Biochemist: The target is the FAS1 domain of the Candida albicans protein CaO19.3004: NNLLQSILPQLSSISIFSSYIRQFASIDARTANPQKVMLIVAPDNDSLETKLSDLKPWEFPEQITPEQSEQEQDKTLKNNLLHFLNGHLINNFEENLVIDKSSTDAVTIISKLNNGKFLKIKQDQLSQKFSIRLLDSENWIDVETIKQVENGFVLIINDSL

The starting nanobody, numbered sequentially, is: EVQLVESGGGVVQPGRSLRLSCAASGFTIRLYLMHWVRQAPGKGLEWIGNILTPALIDYNPSLKSLVTISRDDSTNTLYLQMNSLRAEDTAIYYCARQLEYTPRPLQPSDLSWGKGTLVTVSS

Predicted structure:
Amino acid sequence: NNLLQSILPQLSSISIFSSYIRQFASIDARTANPQKVMLIVAPDNDSLETKLSDLKPWEFPEQITPEQSEQEQDKTLKNNLLHFLNGHLINNFEENLVIDKSSTDAVTIISKLNNGKFLKIKQDQLSQKFSIRLLDSENWIDVETIKQVENGFVLIINDSL
Amino acid sequence: EVQLVESGGGVVQPGRSLRLSCAASGFTIRLYLMHWVRQAPGKGLEWIGNILTPALIDYNPSLKSLVTISRDDSTNTLYLQMNSLRAEDTAIYYCARQLEYTPRPLQPSDLSWGKGTLVTVSS
């Protein structure tokens, strides 16, 4: 079975990120849908520990407060994690792409993340490396690994978006 | 068994066009980064381009205006369209499957190679 749901548990370097996906039934179900192409930008395990300014993905953007009930705190933490995941996922990746082939030194596409921000993906012609960047960021992040399956792509990075 | 079999080579006059095919078996072509590479007589390997998806096709800048890479997933076949052929385009043309993506410059050992097809551009 060559689907995202099948390969994600096999990729040990992103085991933490994969566990986050499984916490959301709708996202997990999407990874098993053979009819839709999904792109996943997956921070490796080291990046989740070191690239979030000493925070966990469930600790931002919303802070829990002592005034919240336990149920309200749990909801806030889960909403934060969903917000984090939506910043790393593209549903329907092969739809609504913007292709920029005008550059002589790179092929670039732009696609919309689930959180509404735009992700640029480029291949540098000289080095043939793939790199990604949020449209509103100045910094390119190298893609360390690309895994392709029938319903999508996993781009593993040593950073976080 | 993984096999890549190039075809469509032959003798062609300068200025003409030629389409090369690469029939893949033993794997699903759309699941891999696929390359075209050529080697002129007495020369080193020259990378032509690659395809990851129909939206992500990259070319050697010196050849970009002369070539087009495409893929037919239903027939598991990679194509190289070459236009305005010149004598210097005489070469053995290879298709190749990239085994694993890494963020370093491509080396021949990163590729699983086809047998090649000879294109001779001669009047």
């Amino acid at each position: 079975n060559n689907l995202l749901q099948s390969i994600l548990p096999q990729l040990s370097s992103i085991s933490i990120f994969s566990s986050y996906i499984r916490q959301f039934a709708s996202i997990d179900a999407r990874t098993a849908n053979p009819q839709k192409v999904m792109l996943i930008v997956a921070p490796d395990n080291d990046s989740l520990e070191t690239k979030l300014s000493d925070l966990k993905p469930w600790e931002f953007p919303e802070q829990i407060t002592p005034e919240q009930s336990e149920q309200e705190q749990d909801k806030t933490l889960k909403n934060n994690l969903l917000h984090f995941l939506n910043g790393h996922l593209i549903n329907n990746f092969e739809e609504n792409l913007v292709i920029d082939k005008s550059s002589t030194d790179a092929v670039t596409i732009i696609s919309k993340l689930n959180n509404g921000k735009f992700l640029k993906i480029k291949q540098d012609q000289l080095s043939q490396k793939f790199s990604i960047r949020l449209l509103d960021s100045e910094n390119w992040i190298d893609v360390e690994t690309i895994k392709q399956v029938e319903n999508g792509f996993v781009l593993i990075i040593n950073d976080s978006l | 068994e993984v096999q890549l079999v190039e075809s469509g080579g032959g003798v062609v006059q300068p200025g003409r066009s030629l389409r090369l095919s690469c029939a893949a078996s033993g794997f699903t072509i759309r699941l891999y980064l696929m390359h075209w590479v050529r080697q002129a007589p007495g020369k080193g390997l020259e990378w032509i381009g690659n395809i990851l998806t129909p939206a992500l096709i990259d070319y050697n800048p010196s050849l970009k205006s002369l070539v087009t890479i495409s893929r037919d997933d239903s027939t598991n076949t990679l194509y190289l369209q070459m236009n305005s052929l010149r004598a210097e385009d005489t070469a053995i043309y290879y298709c190749a499957r990239q085994l694993e993506y890494t963020p370093r410059p491509l080396q021949p050992s990163d590729l699983s190679w086809g047998k090649g097809t000879l294109v001779t551009v001669s009047s």

Structural biologist: All the structures and binding effects we discuss are computed predictions, not measurements.

Biochemist: What does R30S do in the binder's CDR1?

Structural biologist: It ranks lower than the starting sequence, which remains our template. R30 forms a salt bridge with target E150, and its backbone hydrogen-bonds to target Q148. Serine lacks the reach and charge for that bridge, a plausible cost, though the mutant's placement is too uncertain to read contacts from.

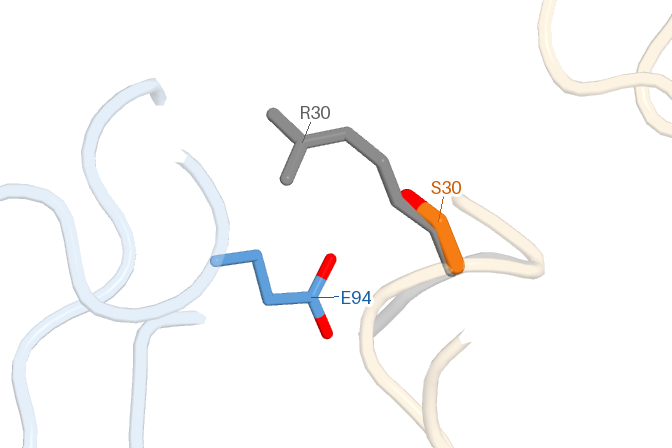
R30S is shown with target E94 and the old binder laid onto the new pose, with the old side chain gray, the new one orange and target residues blue. These views use one predicted model apiece and draw its polar contacts as dashes; the text counts only contacts that most of the models share.

Biochemist: What about L56M, in CDR2?

Structural biologist: That is a predicted gain. Leucine rests against target I109, while methionine also reaches V107, I121, K122 and F130. Its longer, flexible side chain seems to fit more of this largely hydrophobic patch. This design becomes the template.

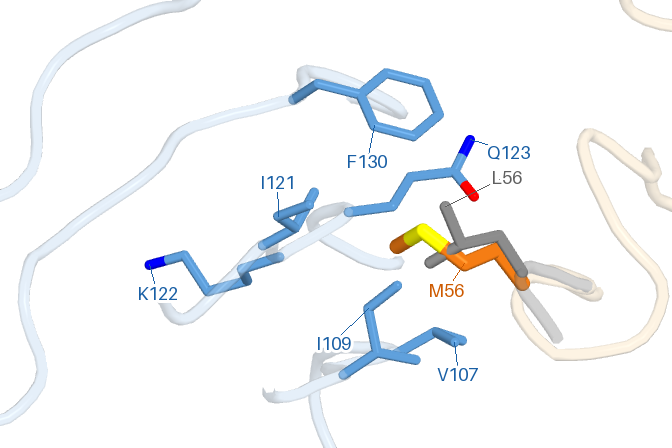
L56M is shown among target V107, I109, I121, K122, Q123 and F130.

Biochemist: How does L33S + M56F fare?

Structural biologist: It ranks far lower, so we keep the template. There, L33 in CDR1 only grazes target Q148, and M56 lies across the hydrophobic patch. The mutant has no reliable pose. A rigid ring may fit poorly where methionine can bend, or serine may leave CDR1 less supported, but the two effects can't be separated.

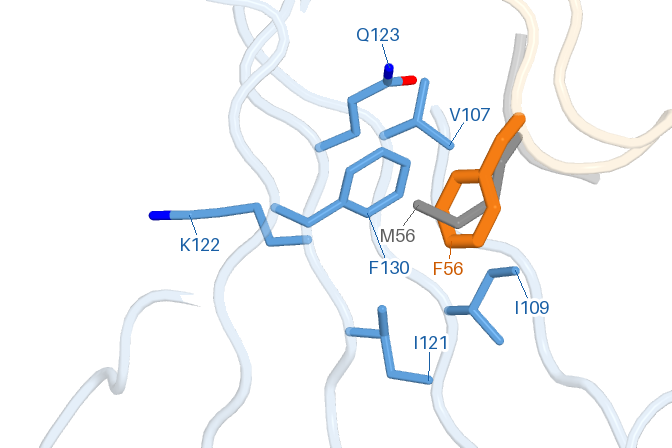
M56F is shown with target V107, I109, I121, K122, Q123 and F130.

Biochemist: And L31R + A55L?

Structural biologist: The pair is predicted to be harmful, and neither is kept. In the template, CDR1's L31 contacts target V149 and E150, while CDR2's A55 sits against target I99. Arginine might seem a natural partner for E150, but no dependable arrangement emerges to support that. Added bulk at either position could be responsible.

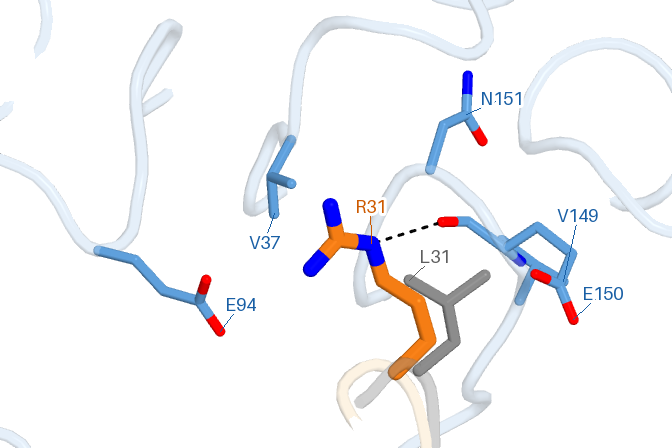
L31R is shown with target V37, E94, V149, E150 and N151, with the old binder laid onto the new pose.

Biochemist: What happens with L31E + M56L + D58N?

Structural biologist: It gives a large predicted gain and becomes the template. E31 keeps the contact with target V149, leaves E150 and hydrogen-bonds to target N2. In CDR2, N58 still touches target Q123 and Q125 and adds hydrogen bonds to the backbone of D124 and Q125, perhaps because an amide can donate where aspartate only accepts. L56 retains just V107 and I109 of the target patch.

Elsewhere, binder R30 trades its contacts with target E150 for a salt bridge to E94, the backbone of binder L33 bonds to target Q148, and binder L52 reaches target I146. No single mutation can take the credit.

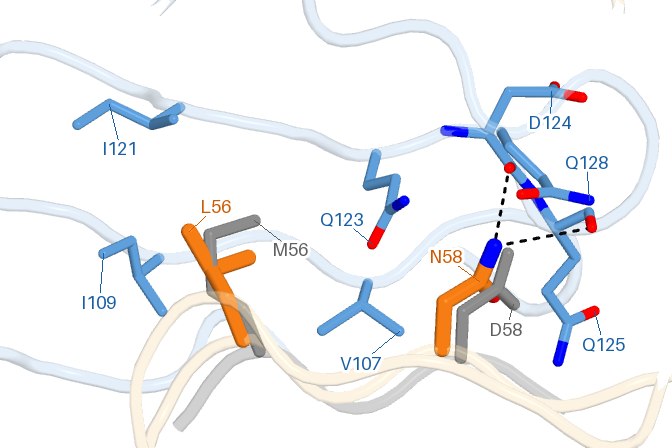
M56L + D58N is shown with target V107, I109, I121, Q123, D124, Q125 and Q128.

Biochemist: Where does N50S + L52H + L56V land, all in CDR2?

Structural biologist: Far lower, and the template stays. N50 hydrogen-bonds to target Q123 and Q128, L52 nestles among target F130, I146, Q148 and F153, and L56 meets target V107 and I109. The mutant can't be placed with confidence. Shorter side chains at 50 and 56 may fall short of their partners, and polar histidine may suit the greasy surroundings of 52 poorly.

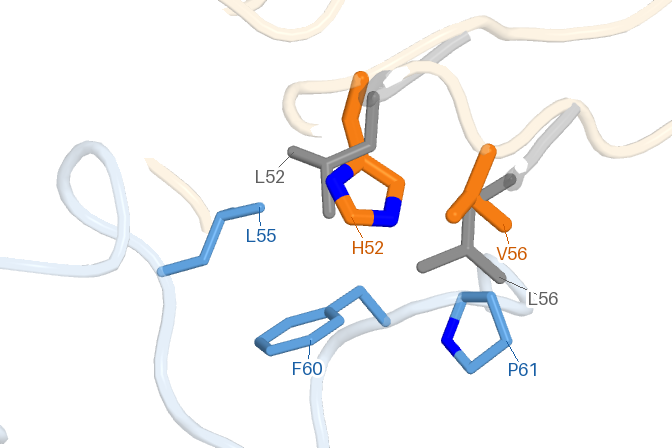
L52H + L56V is shown with target L55, F60 and P61, with the old binder laid onto the new pose.

Biochemist: What does A55S do by itself?

Structural biologist: It is a predicted loss, so alanine stays. In this template A55 lightly brushes target L97, V107 and I109, whereas serine settles against L97 and I99. Putting a hydroxyl among hydrocarbons probably costs hydration without a compensating hydrogen bond. Binder R30 also exchanges its salt bridge with target E94 for a bond to the E150 backbone.

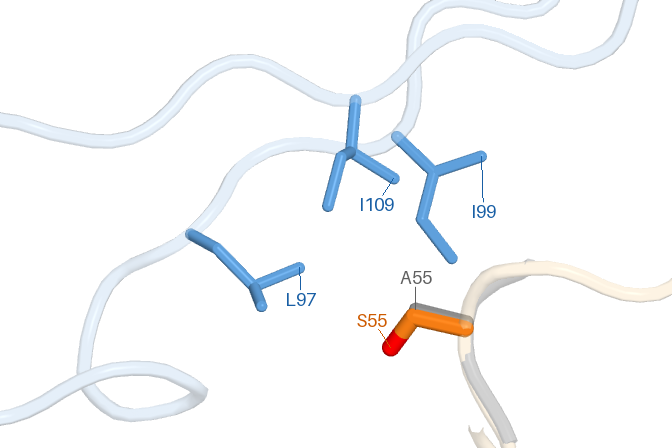
A55S is shown beside target L97, I99 and I109.

Biochemist: How about R30T?

Structural biologist: It ranks lower and is dropped. Threonine preserves the backbone hydrogen bond to target Q148 but loses the salt bridge with E94, while binder A55 gains contact with target L97. Taken with R30S, this suggests that arginine's length or charge offers something small hydroxyl side chains don't.

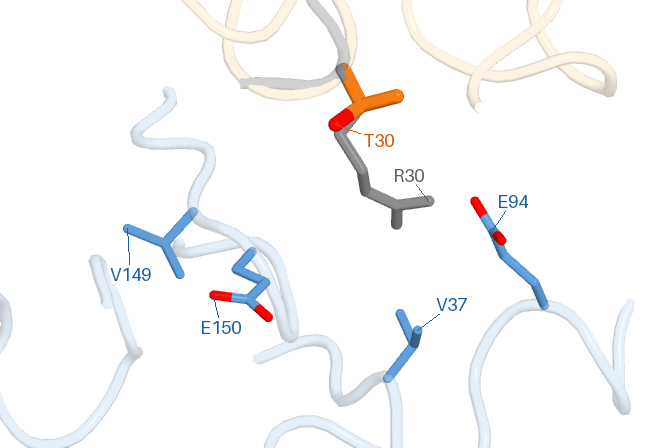
R30T is shown with target V37, E94, V149 and E150.

Biochemist: What comes of L33I + L56M?

Structural biologist: The combination is predicted to be advantageous and becomes the template. M56 adds target I121, K122 and F130 to leucine's V107 and I109. I33 only skims target F130 and Q148, without L33's backbone bond to Q148 in this model, and binder L52 loses target I146. Methionine's wider reach echoes its earlier solo gain, but isoleucine's share is unknown.

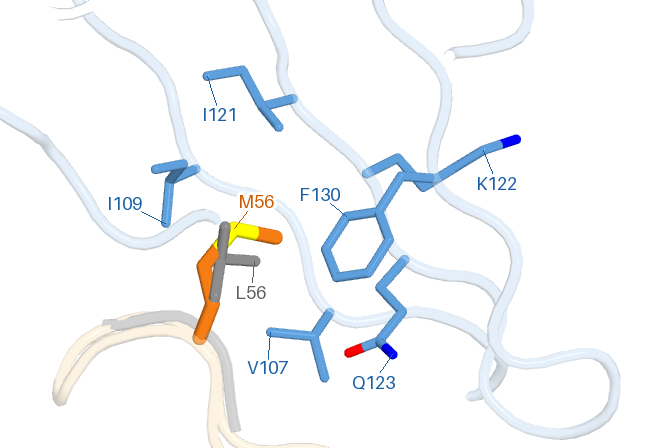
L56M is shown against target V107, I109, I121, K122, Q123 and F130.

Biochemist: And N58A?

Structural biologist: It ranks slightly higher and is carried into the template. Asparagine touches target V107, Q123 and Q125 and bonds to the backbone of D124 and Q125; alanine keeps only the Q123 contact. The backbone of binder Y59 gains a hydrogen bond to target Q125, while binder R30 loses its bridge to target E94 and binder N50 its bond to target Q128.

Those contacts don't readily explain a gain. Possibly asparagine's hydrogen bonds barely repay the cost of shedding water.

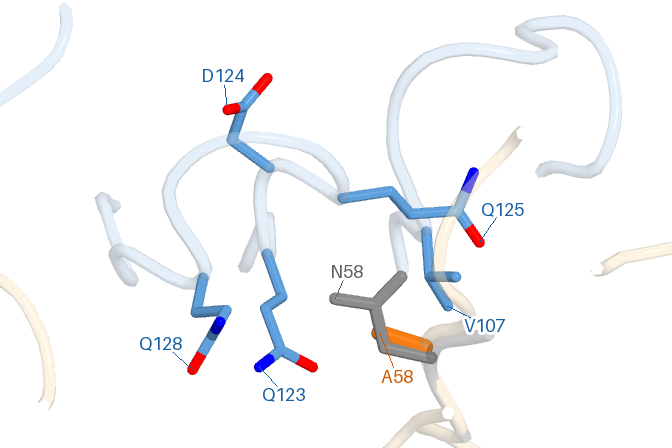
N58A is shown with target V107, Q123, D124, Q125 and Q128.

Biochemist: What is the effect of Y32N + M56L?

Structural biologist: It is predicted to be tolerated, ranking about level, so the template is unchanged. Either residue at CDR1 position 32 hardly meets target Q148. L56 contacts target V107 and I109, giving up I121, K122 and F130. Among other shifts, binder E31 comes close to the like-charged target E150, and framework K64 gains a hydrogen bond to target Q125. Something may offset the loss of methionine's reach, but the contacts don't settle what.

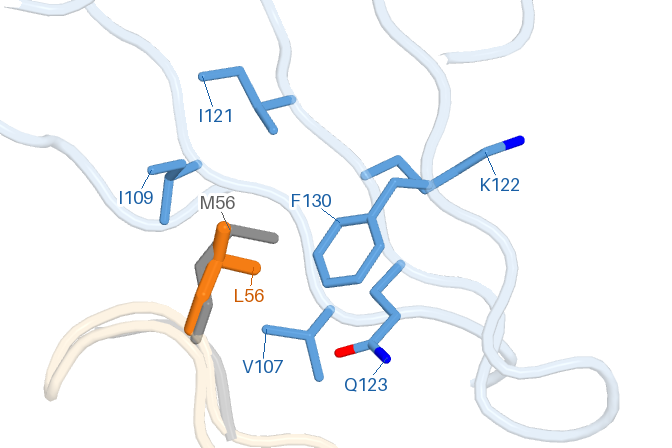
M56L is shown among target V107, I109, I121, K122, Q123 and F130.

Biochemist: How does I33F compare?

Structural biologist: It is predicted to be very damaging, and isoleucine stays. In the current template, the I33 backbone hydrogen-bonds to target Q148. Phenylalanine loses that bond and presses against target F130 and I146. Some contacts appear elsewhere, but binder A58 loses target Q123, and in CDR3, Y101 and P103 lose target V143 and E144, respectively. The ring may act as a wedge that unseats its neighbours.

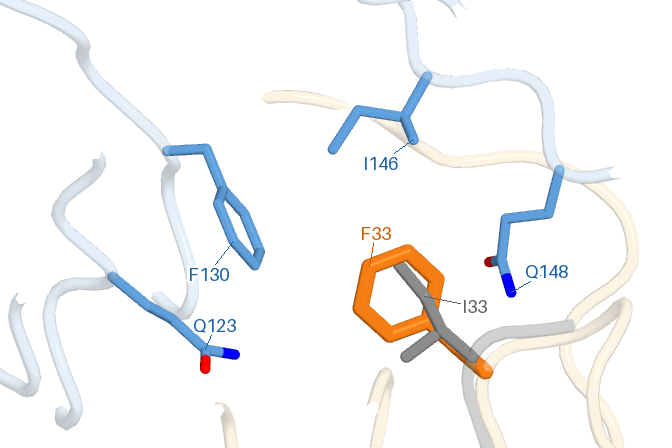
I33F is shown with target Q123, F130, I146 and Q148.

Biochemist: What about M56E?

Structural biologist: That brings a large predicted loss and isn't kept. Methionine lies against target I109, I121, K122 and F130, whereas the glutamate design finds no convincing position on the target. Burying a carboxylate in that mostly nonpolar patch is probably costly, even with K122 nearby.

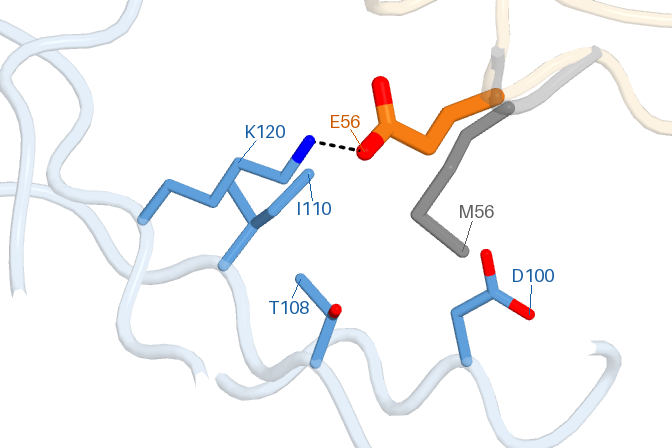
M56E is shown with target D100, T108, I110 and K120, with the old binder laid onto the new pose.

Biochemist: And E31L?

Structural biologist: It is predicted to be harmless, with about the same rank, and the template keeps E31. Leucine gives up the hydrogen bond to target N2, keeps V149 and adds E150. Binder R30 gains a salt bridge with target E150, while binder I33 loses its bond to target Q148. The even trade suggests that glutamate isn't essential here, and hints that the earlier triple mutation owes more to replacing D58, though that change is never isolated.

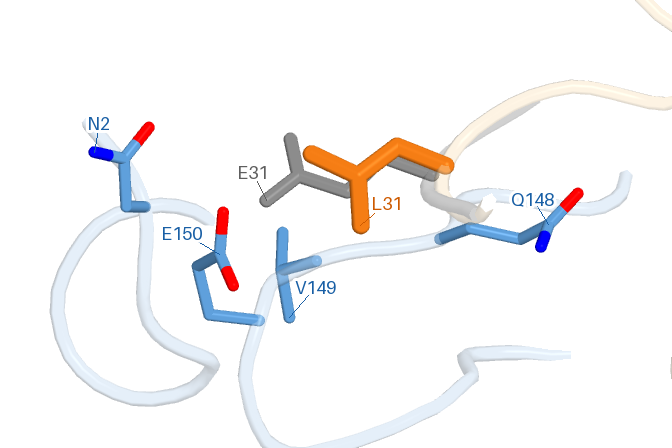
E31L is shown with target N2, Q148, V149 and E150.

Biochemist: Which design ranks highest overall?

Structural biologist: The one carrying L31E + L33I + L56M + D58A relative to the start. It ranks far higher than the starting nanobody, and its interface is predicted with confidence.

Its sequence is: EVQLVESGGGVVQPGRSLRLSCAASGFTIREYIMHWVRQAPGKGLEWIGNILTPAMIAYNPSLKSLVTISRDDSTNTLYLQMNSLRAEDTAIYYCARQLEYTPRPLQPSDLSWGKGTLVTVSS

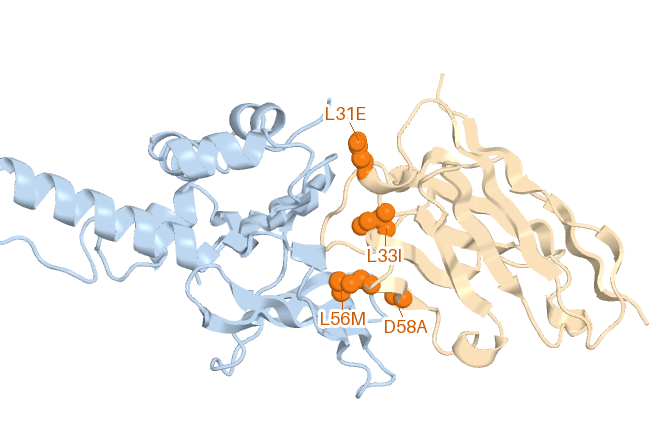
The whole final complex is shown with the target pale blue, the binder pale orange and the side chains of L31E + L33I + L56M + D58A as orange spheres.

Biochemist: So what does this target want from a binder?

Structural biologist: The predictions favor a nonpolar CDR2 face: L52 against target F130 and F153, a small alanine at 55 beside target L97 and I99, and flexible methionine at 56 across target I109, I121 and F130, with leucine a workable alternative. At 58 they lean toward a neutral residue, alanine slightly ahead of asparagine.

In CDR1, they favor arginine at 30, near target E94 and E150, and an aliphatic residue at 33, while 31 accepts glutamate or leucine. In CDR3, Y101 spans target F130 and V143 through I146, and E100 pairs with target K147, though no mutation tests either.

They argue against a negative charge at 56, phenylalanine at 33, serine at 55, and serine or threonine at 30. Serine at 33 or 50, arginine at 31, histidine at 52, leucine at 55, and phenylalanine or valine at 56 also deserve caution, although their predicted losses come only in combinations.